Shaping a nanobody against a Cytophagales Nudix hydrolase

A phenylalanine on one strand of the target offered a binder both an aromatic ring to pack against and a backbone to hydrogen-bond with. The target was a Nudix hydrolase domain-containing protein from Cytophagales, and the binder was a nanobody of 118 residues. Every structure and binding outcome described here was computed, and none was measured.

Target sequence: MPSSNASVSDPLLQAYAGIARVRVCGLLVQDGTLLLTAHRGLLPRQLSFWSPPGGGWQFGETLQQCLAREFEEETGLAVTVGRFLHLHEFKGPGLQALELFFEVQPTQAGSTPRLGHDPEHGPEAQLLTELAFLTPRQLGQLLPTQVHPVLRDIISTDDVFIPQVRFQ

Starting nanobody: QVQLVQSGGGLVQAGGSLRLSCAASVRNFVINSMGWYRQAPGKQRELVADIVSETLGDYADSGKGRFTISRDNAKNTVYLQMNRLKPEDTAVYYCHARLAGGSREDAWGQGTQVTVSS

Co-folded model of the target and the binder:
């Protein structure tokens, strides 16, 4: 998965260089749309990358705890974690991860999301720039390099509930 | 609470251009989409254009190729550039916003008249 925000000076790339990670991501479907985050590139004209909210698994927490924590940090939503759906191997420039995707739902119906921030960066260096519910048609307007592979070629949000395993 | 304040509009000759603006005043909410609807006398309100993010615009057939929607997320402002206007574009134009989360929470602007004379 390409990261349009990757650069030689990217602090996240420096922090994770040479370290394989486990990442946990949540698929929240509402009324035929998916809640997704966008991360920007650091260079001018680098396109944003859209993906499900999530983050790196930390020592001392379960996968479910990790997903709830990361989802709330990025979206402001407290979520319950449901079924496991997808296993993806990700390998990109300087980043390597095994990604686990779970269905999630807001703990409280009608909760209002908010755009979070990357706790490792100040306001001018924030890579998380957008939070939105997107339809499959809107995802289809993006270049393949702008969309996480788990979301490519879906025609309905129901497609994300067909379990998949993808290795490089 | 979301308030939408529209500007732009007015009278223009056929073939001319107008730019509509709409600024949203929000606290503690994410605006998922912003857009424009219009209503001509005796007709139902219809979508003109809608946009999610700064780049994911969608257009009704009536304005496709002539109208361009854009959005500045930092200012919570949406714009509609209308070129090559025709008398049938005459209508009251309403700014619209949909908040994230409660999928049925919509906000509407006060409306602005666009009149295209032949």
């Amino acid at each position: 998965m390409p990261s349009s925000n990757a650069s030689v000076s990217d602090p996240l790339l420096q922090a994770y260089a040479g370290i394989a990670r486990v990442r946990v991501c949540g698929l929240l479907v509402q009324d035929g749309t998916l809640l997704l985050t966008a991360h920007r590139g650091l260079l001018p004209r680098q396109l944003s990358f859209w993906s499900p909210p999530g983050g790196g698994w930390q020592f001392g927490e379960t996968l479910q705890q990790c997903l709830a924590r990361e989802f709330e940090e990025e979206t402001g939503l407290a979520v319950t974690v449901g079924r496991f759906l997808h296993l993806h191997e990700f390998k990109g420039p300087g980043l390597q991860a095994l990604e686990l995707f779970f269905e999630v739902q807001p703990t409280q119906a009608g909760s209002t999301p908010r755009l979070g921030h990357d706790p490792e960066h100040g306001p001018e260096a924030q890579l998380l720039t957008e939070l939105a519910f997107l339809t499959p048609r809107q995802l289809g307007q993006l270049l393949p390099t702008q969309v996480h592979p788990v979301l490519r070629d879906i025609i309905s949000t129901d497609d994300v509930f067909i379990p998949q395993v993808r290795f490089q | 609470q979301v308030q939408l304040v529209q500007s732009g509009g007015g009278l223009v000759q056929a073939g001319g251009s107008l730019r509509l603006s709409c600024a949203a005043s929000v606290r503690n909410f994410v605006i998922n989409s912003m857009g424009w609807y219009r209503q001509a006398p005796g007709k139902q309100r219809e979508l003109v254009a809608d946009i999610v993010s700064e780049t994911l615009g969608d257009y009704a057939d009536s304005g496709k190729g002539r109208f361009t929607i854009s959005r500045d997320n930092a200012k919570n402002t949406v714009y509609l550039q209308m070129n090559r206007l025709k008398p049938e574009d005459t209508a009251v134009y309403y700014c619209h916003a949909r908040l994230a989360g409660g999928s049925r929470e919509d906000a509407w602007g006060q409306g602005t008249q666009v009149t295209v004379s032949s």

Residues are numbered sequentially along each chain, with no antibody numbering scheme. Each round mutated the parent sequence, meaning the best design so far, and was judged against it.

Round 1 made V30S in CDR1, where the binder's valine had packed against the target's Arg114. Predicted affinity was lower. The serine formed a hydrogen bond to the backbone of Pro113, but the Arg114 contact disappeared, as did the packing of the binder's Phe29 on Thr112. The new bond apparently did not repay the lost packing.

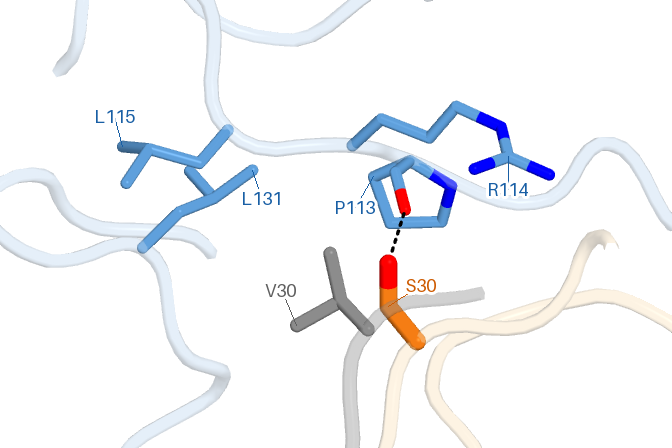
V30S near the target's Pro113 and Arg114, with the old side chain in gray, the new one in orange and target residues in blue. Dashes in these pictures mark polar contacts in a single prediction; some don't hold up in repeat predictions, and the text doesn't count them.

Round 2 introduced G57Y in CDR2, at a glycine that only grazed the target's Gln141. This was predicted to impair binding severely, and the complex could not be modelled with confidence. Glycine permits backbone angles that other residues resist, so the loop may have needed it for its shape.

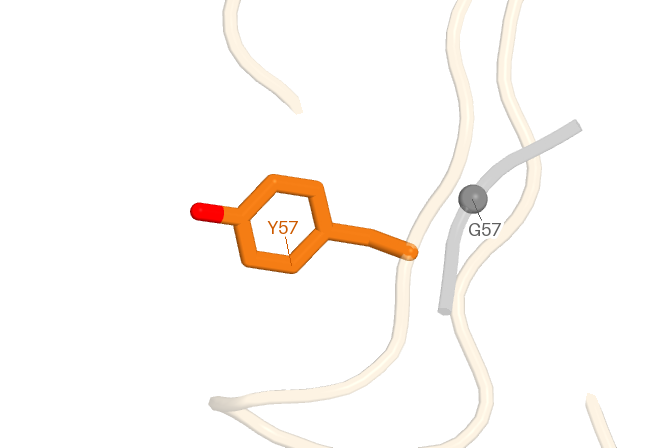
G57Y, with no target residue close enough to be drawn.

In round 3, S33T changed a CDR1 serine that had no steady contact with the target. Predicted affinity was higher, and the variant became the parent sequence. The threonine made no steady contact either, so any benefit was presumably indirect, perhaps a stiffening of the backbone beside the binder's Asn32.

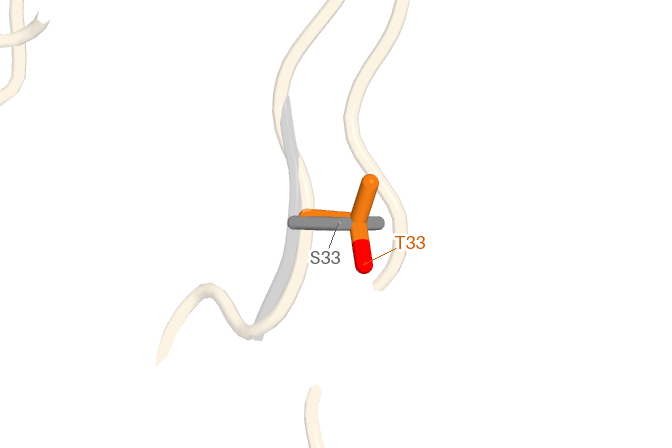
S33T, with no target residue near enough to appear.

Round 4 tested N32V. The asparagine had packed on the target's Phe133 and hydrogen-bonded to its backbone. Predicted affinity fell sharply, and no reliable binding arrangement emerged. A valine side chain cannot form hydrogen bonds, which suggested that this position needed the amide as well as the packing.

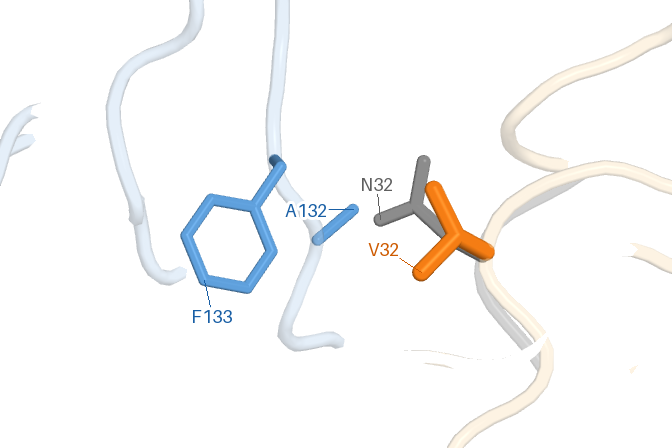
N32V laid onto the earlier design's pose, beside the target's Ala132 and Phe133.

Round 5 returned to the glycine at the fringe of the target's Gln141 with G57M. The mutation was predicted to impair binding greatly, leaving the nanobody's placement uncertain. A flexible side chain had fared as poorly as an aromatic one, consistent with a need for glycine or for very little bulk.

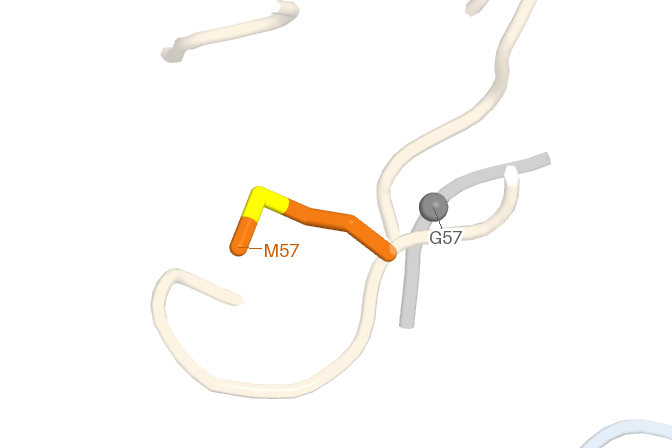
G57M, with no target residue within drawing range.

In round 6, D58A replaced a CDR2 aspartate that formed a salt bridge with the target's Arg137. Predicted affinity was lower. The alanine packed on Gln141, and the binder's Asp50 took over the salt bridge. However, the binder's Phe29, Val30 and Ser53 lost their packing on the target's Thr112, Arg114 and Trp50, respectively. The nanobody may have shifted to satisfy the arginine, at a cost elsewhere.

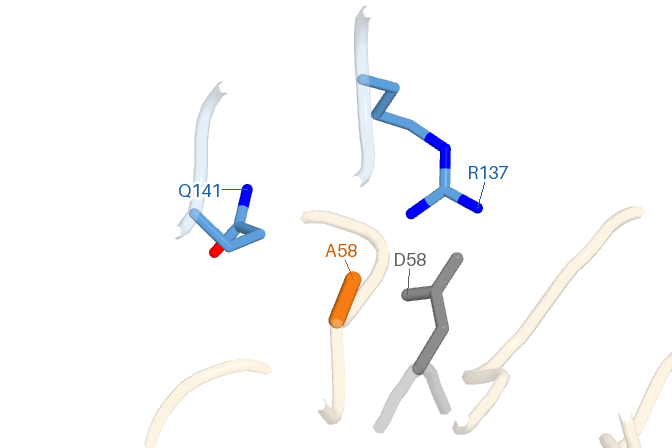
D58A with the target's Arg137 and Gln141.

Round 7 combined L56K, D58E and A100L. The binder's Leu56 had packed on the target's Leu134, Gln141 and Leu142, Asp58 had paired with Arg137, and Ala100 in CDR3 had rested on Pro113 and Phe133. Predicted affinity was far lower, with no dependable model of the complex. A lysine charge among leucines was a plausible cause, but the three mutations could not be judged separately.

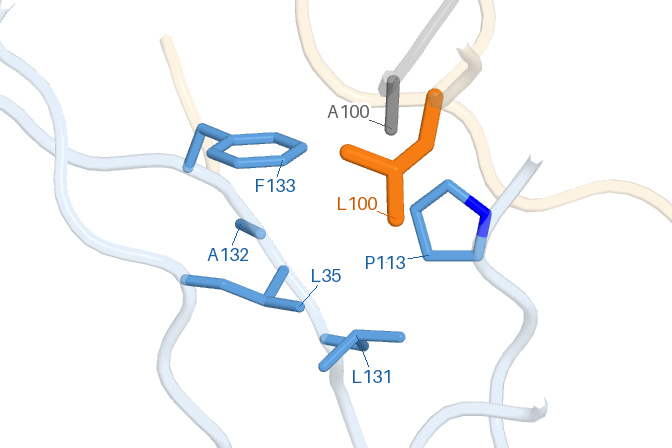
A100L among the target's Leu35, Pro113, Leu131 and Phe133.

Round 8 brought together V52L, D58E and G102S. The binder's Val52 had packed on the target's Leu134, Asp58 had bridged to Arg137, and Gly102 had made a backbone-to-backbone hydrogen bond with Ser111. The set was predicted to impair binding heavily, and it yielded no trustworthy pose. Glutamate kept the charge while lengthening its reach, but its share of the loss was unknown.

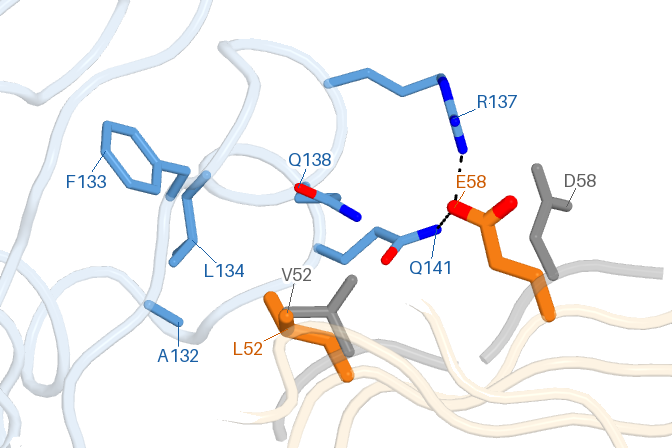
V52L and D58E near the target's Leu134, Arg137 and Gln141.

Round 9 applied A100V to the alanine lying against the target's Pro113 and Phe133. A much lower predicted affinity followed. The valine still touched Phe133 but no longer Pro113, and the binder's Gly102 lost its hydrogen bond with Ser111. Valine branches right beside the backbone, and bulk there may have pushed CDR3 away from the target's loop.

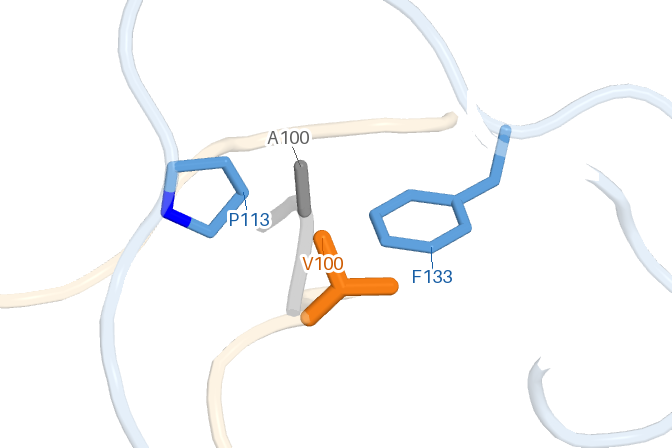
A100V with the target's Pro113 and Phe133.

Round 10 made F29N, V52I and S53Y. The binder's Phe29 had packed on the target's Thr112 and Val52 on Leu134, while Ser53 had touched Trp50 and hydrogen-bonded to Glu130. Predicted affinity dropped steeply, and no convincing complex was found. Removing one ring could have cost packing, and enlarging two CDR2 residues could have caused crowding, though neither effect was isolated.

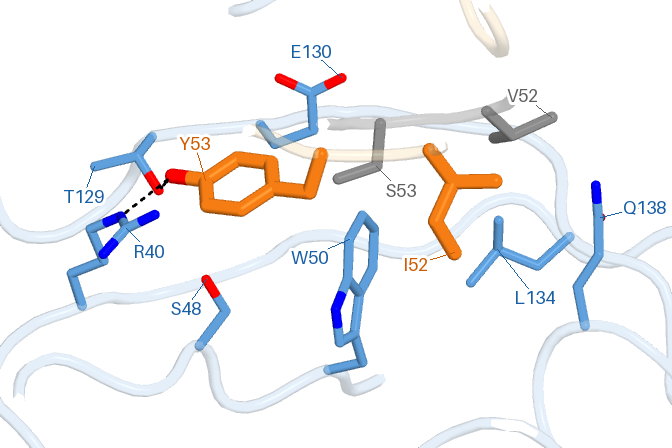
S53Y and V52I near the target's Trp50, Glu130 and Leu134.

The mutations of round 11 were V30P, N32R and S53R. The original residues had contacted the target's Arg114, Phe133, and the pair Trp50 and Glu130, respectively. Together the changes were predicted to impair binding badly, and the pose became unreliable. Proline restricts a loop, and long arginines probably could not reproduce the short-range hydrogen bonds of asparagine and serine. Any of the three might have been responsible.

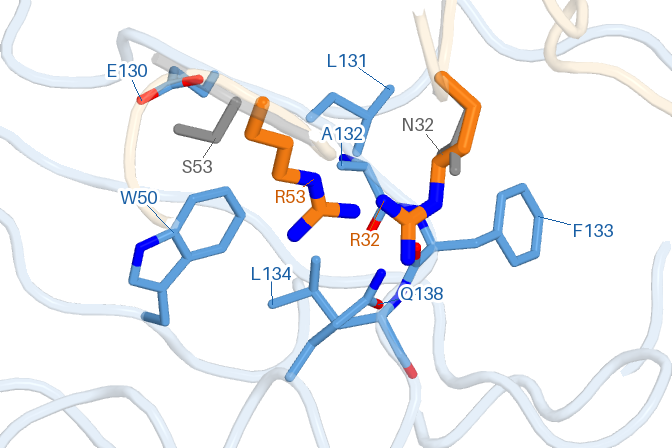
N32R and S53R laid onto the earlier design's pose, near the target's Trp50, Glu130 and Phe133.

Round 12 joined N28R, N32K and L56M. The binder's Asn28 had only brushed the target's Thr112, whereas Asn32 had bonded to the Phe133 backbone and Leu56 had lain against Leu134, Gln141 and Leu142. Predicted affinity was much lower, without a credible docked structure. Losing Asn32 was a reasonable suspect given round 4, although the other mutations could have contributed.

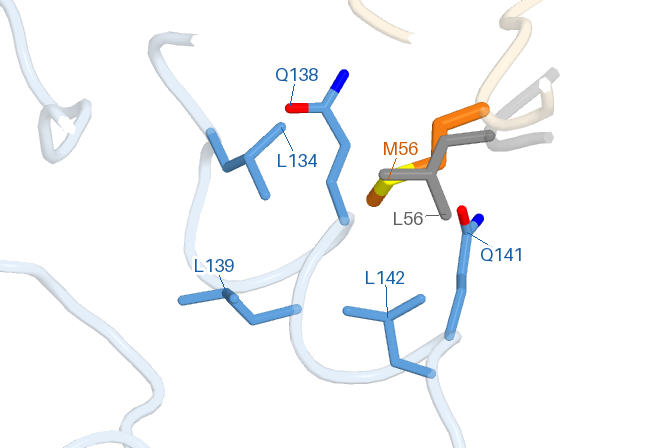
L56M beside the target's Leu134, Gln138, Gln141 and Leu142.

Round 13 tested V52L alone, at the valine packed on the target's Leu134. This conservative exchange was predicted to impair binding strongly, and the nanobody could not be placed with confidence. It was therefore enough to account for round 8. Every variant carrying leucine or isoleucine here had lost ground, suggesting a space closely fitted to valine.

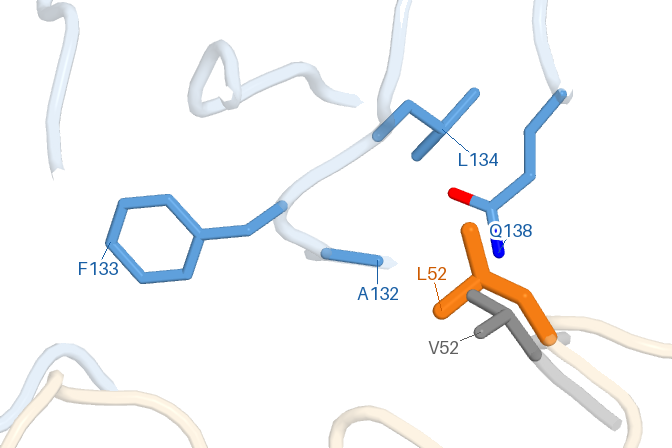
V52L near the target's Ala132, Phe133, Leu134 and Gln138.

In round 14, N28L replaced the CDR1 asparagine that scarcely reached the target's Thr112. Predicted affinity was far lower, and the model gave no firm binding position. So faint a contact did not explain the result. The asparagine may instead have supported the conformation of CDR1.

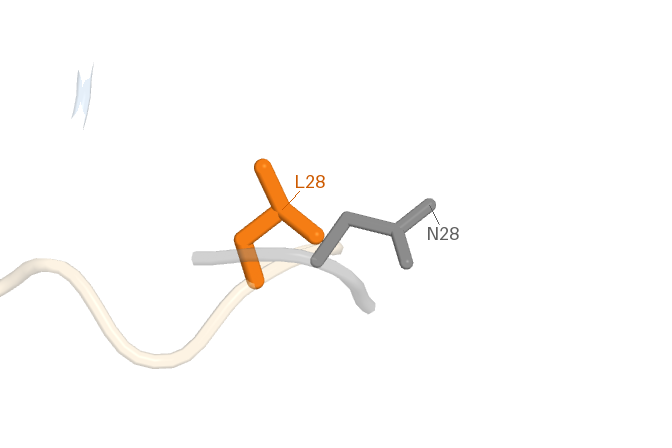
N28L, with no target residue close enough to be shown.

Round 15 made L56I, at the leucine packed on the target's Leu134, Gln141 and Leu142. The mutation was predicted to improve binding and joined S33T in the parent sequence. Isoleucine kept the contacts with both leucines and touched Gln138 in place of Gln141. With size and hydrophobicity unchanged, the gain probably came from a better-fitting shape.

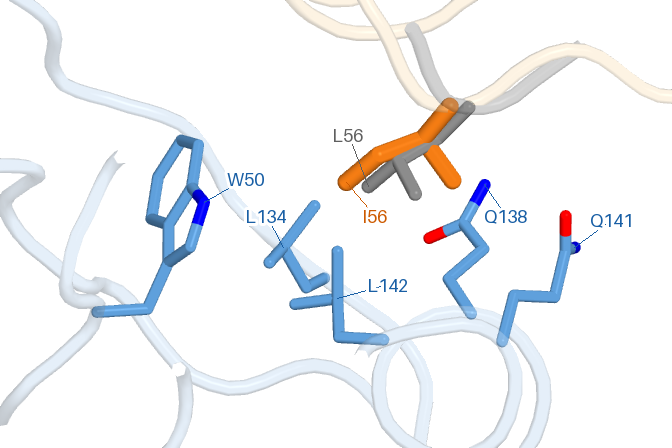
L56I among the target's Trp50, Leu134, Gln138, Gln141 and Leu142.

Round 16 altered CDR3 with A100L, G101T and G102L. The binder's Ala100 had packed on the target's Pro113 and Phe133, Gly101 had lightly touched those residues along with Gln30 and Ser111, and Gly102 had bonded to the Ser111 backbone. Predicted affinity was higher, and all three mutations were kept.

Leu100 retained the alanine's contacts and reached the target's Leu131, while Thr101 only skimmed Pro113 and Phe133. Leu102 packed on Leu77, Pro106, Ala109, Ser111 and Pro113, and its backbone now hydrogen-bonded to Gln30. In CDR2, Ile56 gained packing on the target's Trp50, Asp58 packed on Arg137, and the backbone of Tyr59 bonded to that arginine. In exchange, the binder's Val30 left Arg114, Ser53 left Trp50, and Asn73 lost a hydrogen bond to Glu130.

The leucines likely buried a largely hydrophobic surface that the small residues had left open, though no single mutation could be credited. Leucine branches farther from the backbone than valine, which may explain why position 100 accepted it here. Its presence also made the CDR2 mutations the likelier cause of the loss in round 7.

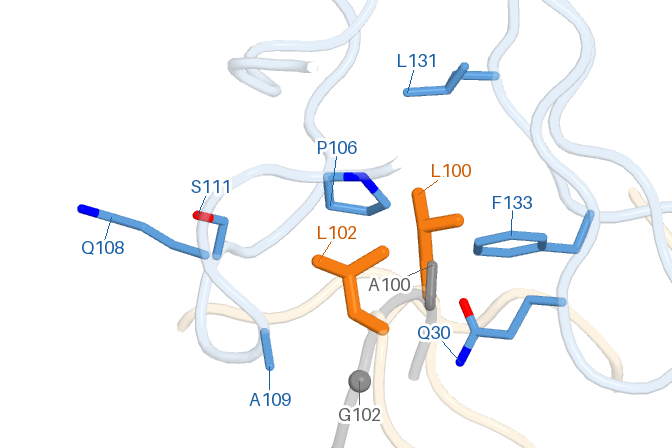
G102L and A100L near the target's Gln30, Pro106, Ala109, Ser111, Leu131 and Phe133.

The best design overall carried S33T, L56I, A100L, G101T and G102L. Its predicted affinity was far higher than that of the starting nanobody, and its interface was modelled with confidence.

Final nanobody: QVQLVQSGGGLVQAGGSLRLSCAASVRNFVINTMGWYRQAPGKQRELVADIVSETIGDYADSGKGRFTISRDNAKNTVYLQMNRLKPEDTAVYYCHARLLTLSREDAWGQGTQVTVSS

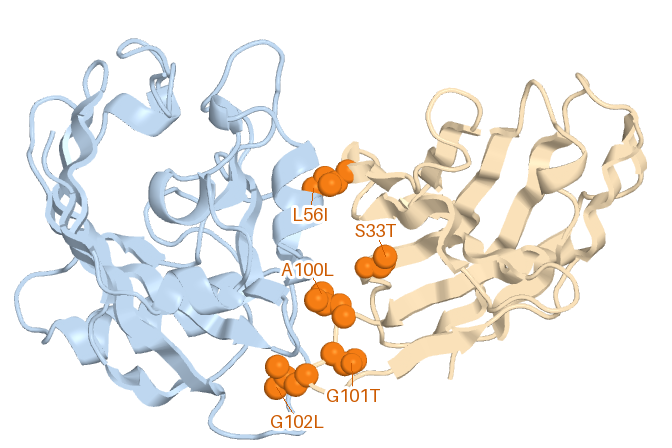
The whole final complex, with the target in pale blue, the binder in pale orange and side chains that differ from the start as orange spheres.

Against this target, the predictions favored hydrophobic packing on both sides of Phe133, held by short polar side chains. On one side, the binder's Leu100 and Leu102, introduced together with Thr101, covered the surface around the target's Leu77, Pro106, Pro113 and Leu131. On the other, the binder's Val52 and Ile56 fitted against Leu134, with the isoleucine reaching Trp50 and Leu142. The polar anchors were the amide of Asn32 at the Phe133 backbone, the hydroxyl of Ser53 at Glu130, and the carboxylate of Asp58 at Arg137 and Gln141. The binder's Phe29 added packing on Thr112, while its Lys64 remained near the like charge of Arg137, an untested possible weakness.

The predictions also favored threonine at binder position 33 and keeping Asn28 and Gly57, despite little or no target contact. They argued against replacing Asn32, enlarging Val52, removing the charge at 58, and placing serine at 30 or valine at 100. Long, positively charged side chains appeared only in combinations with much lower predicted affinity, which made them suspect without convicting any one of them.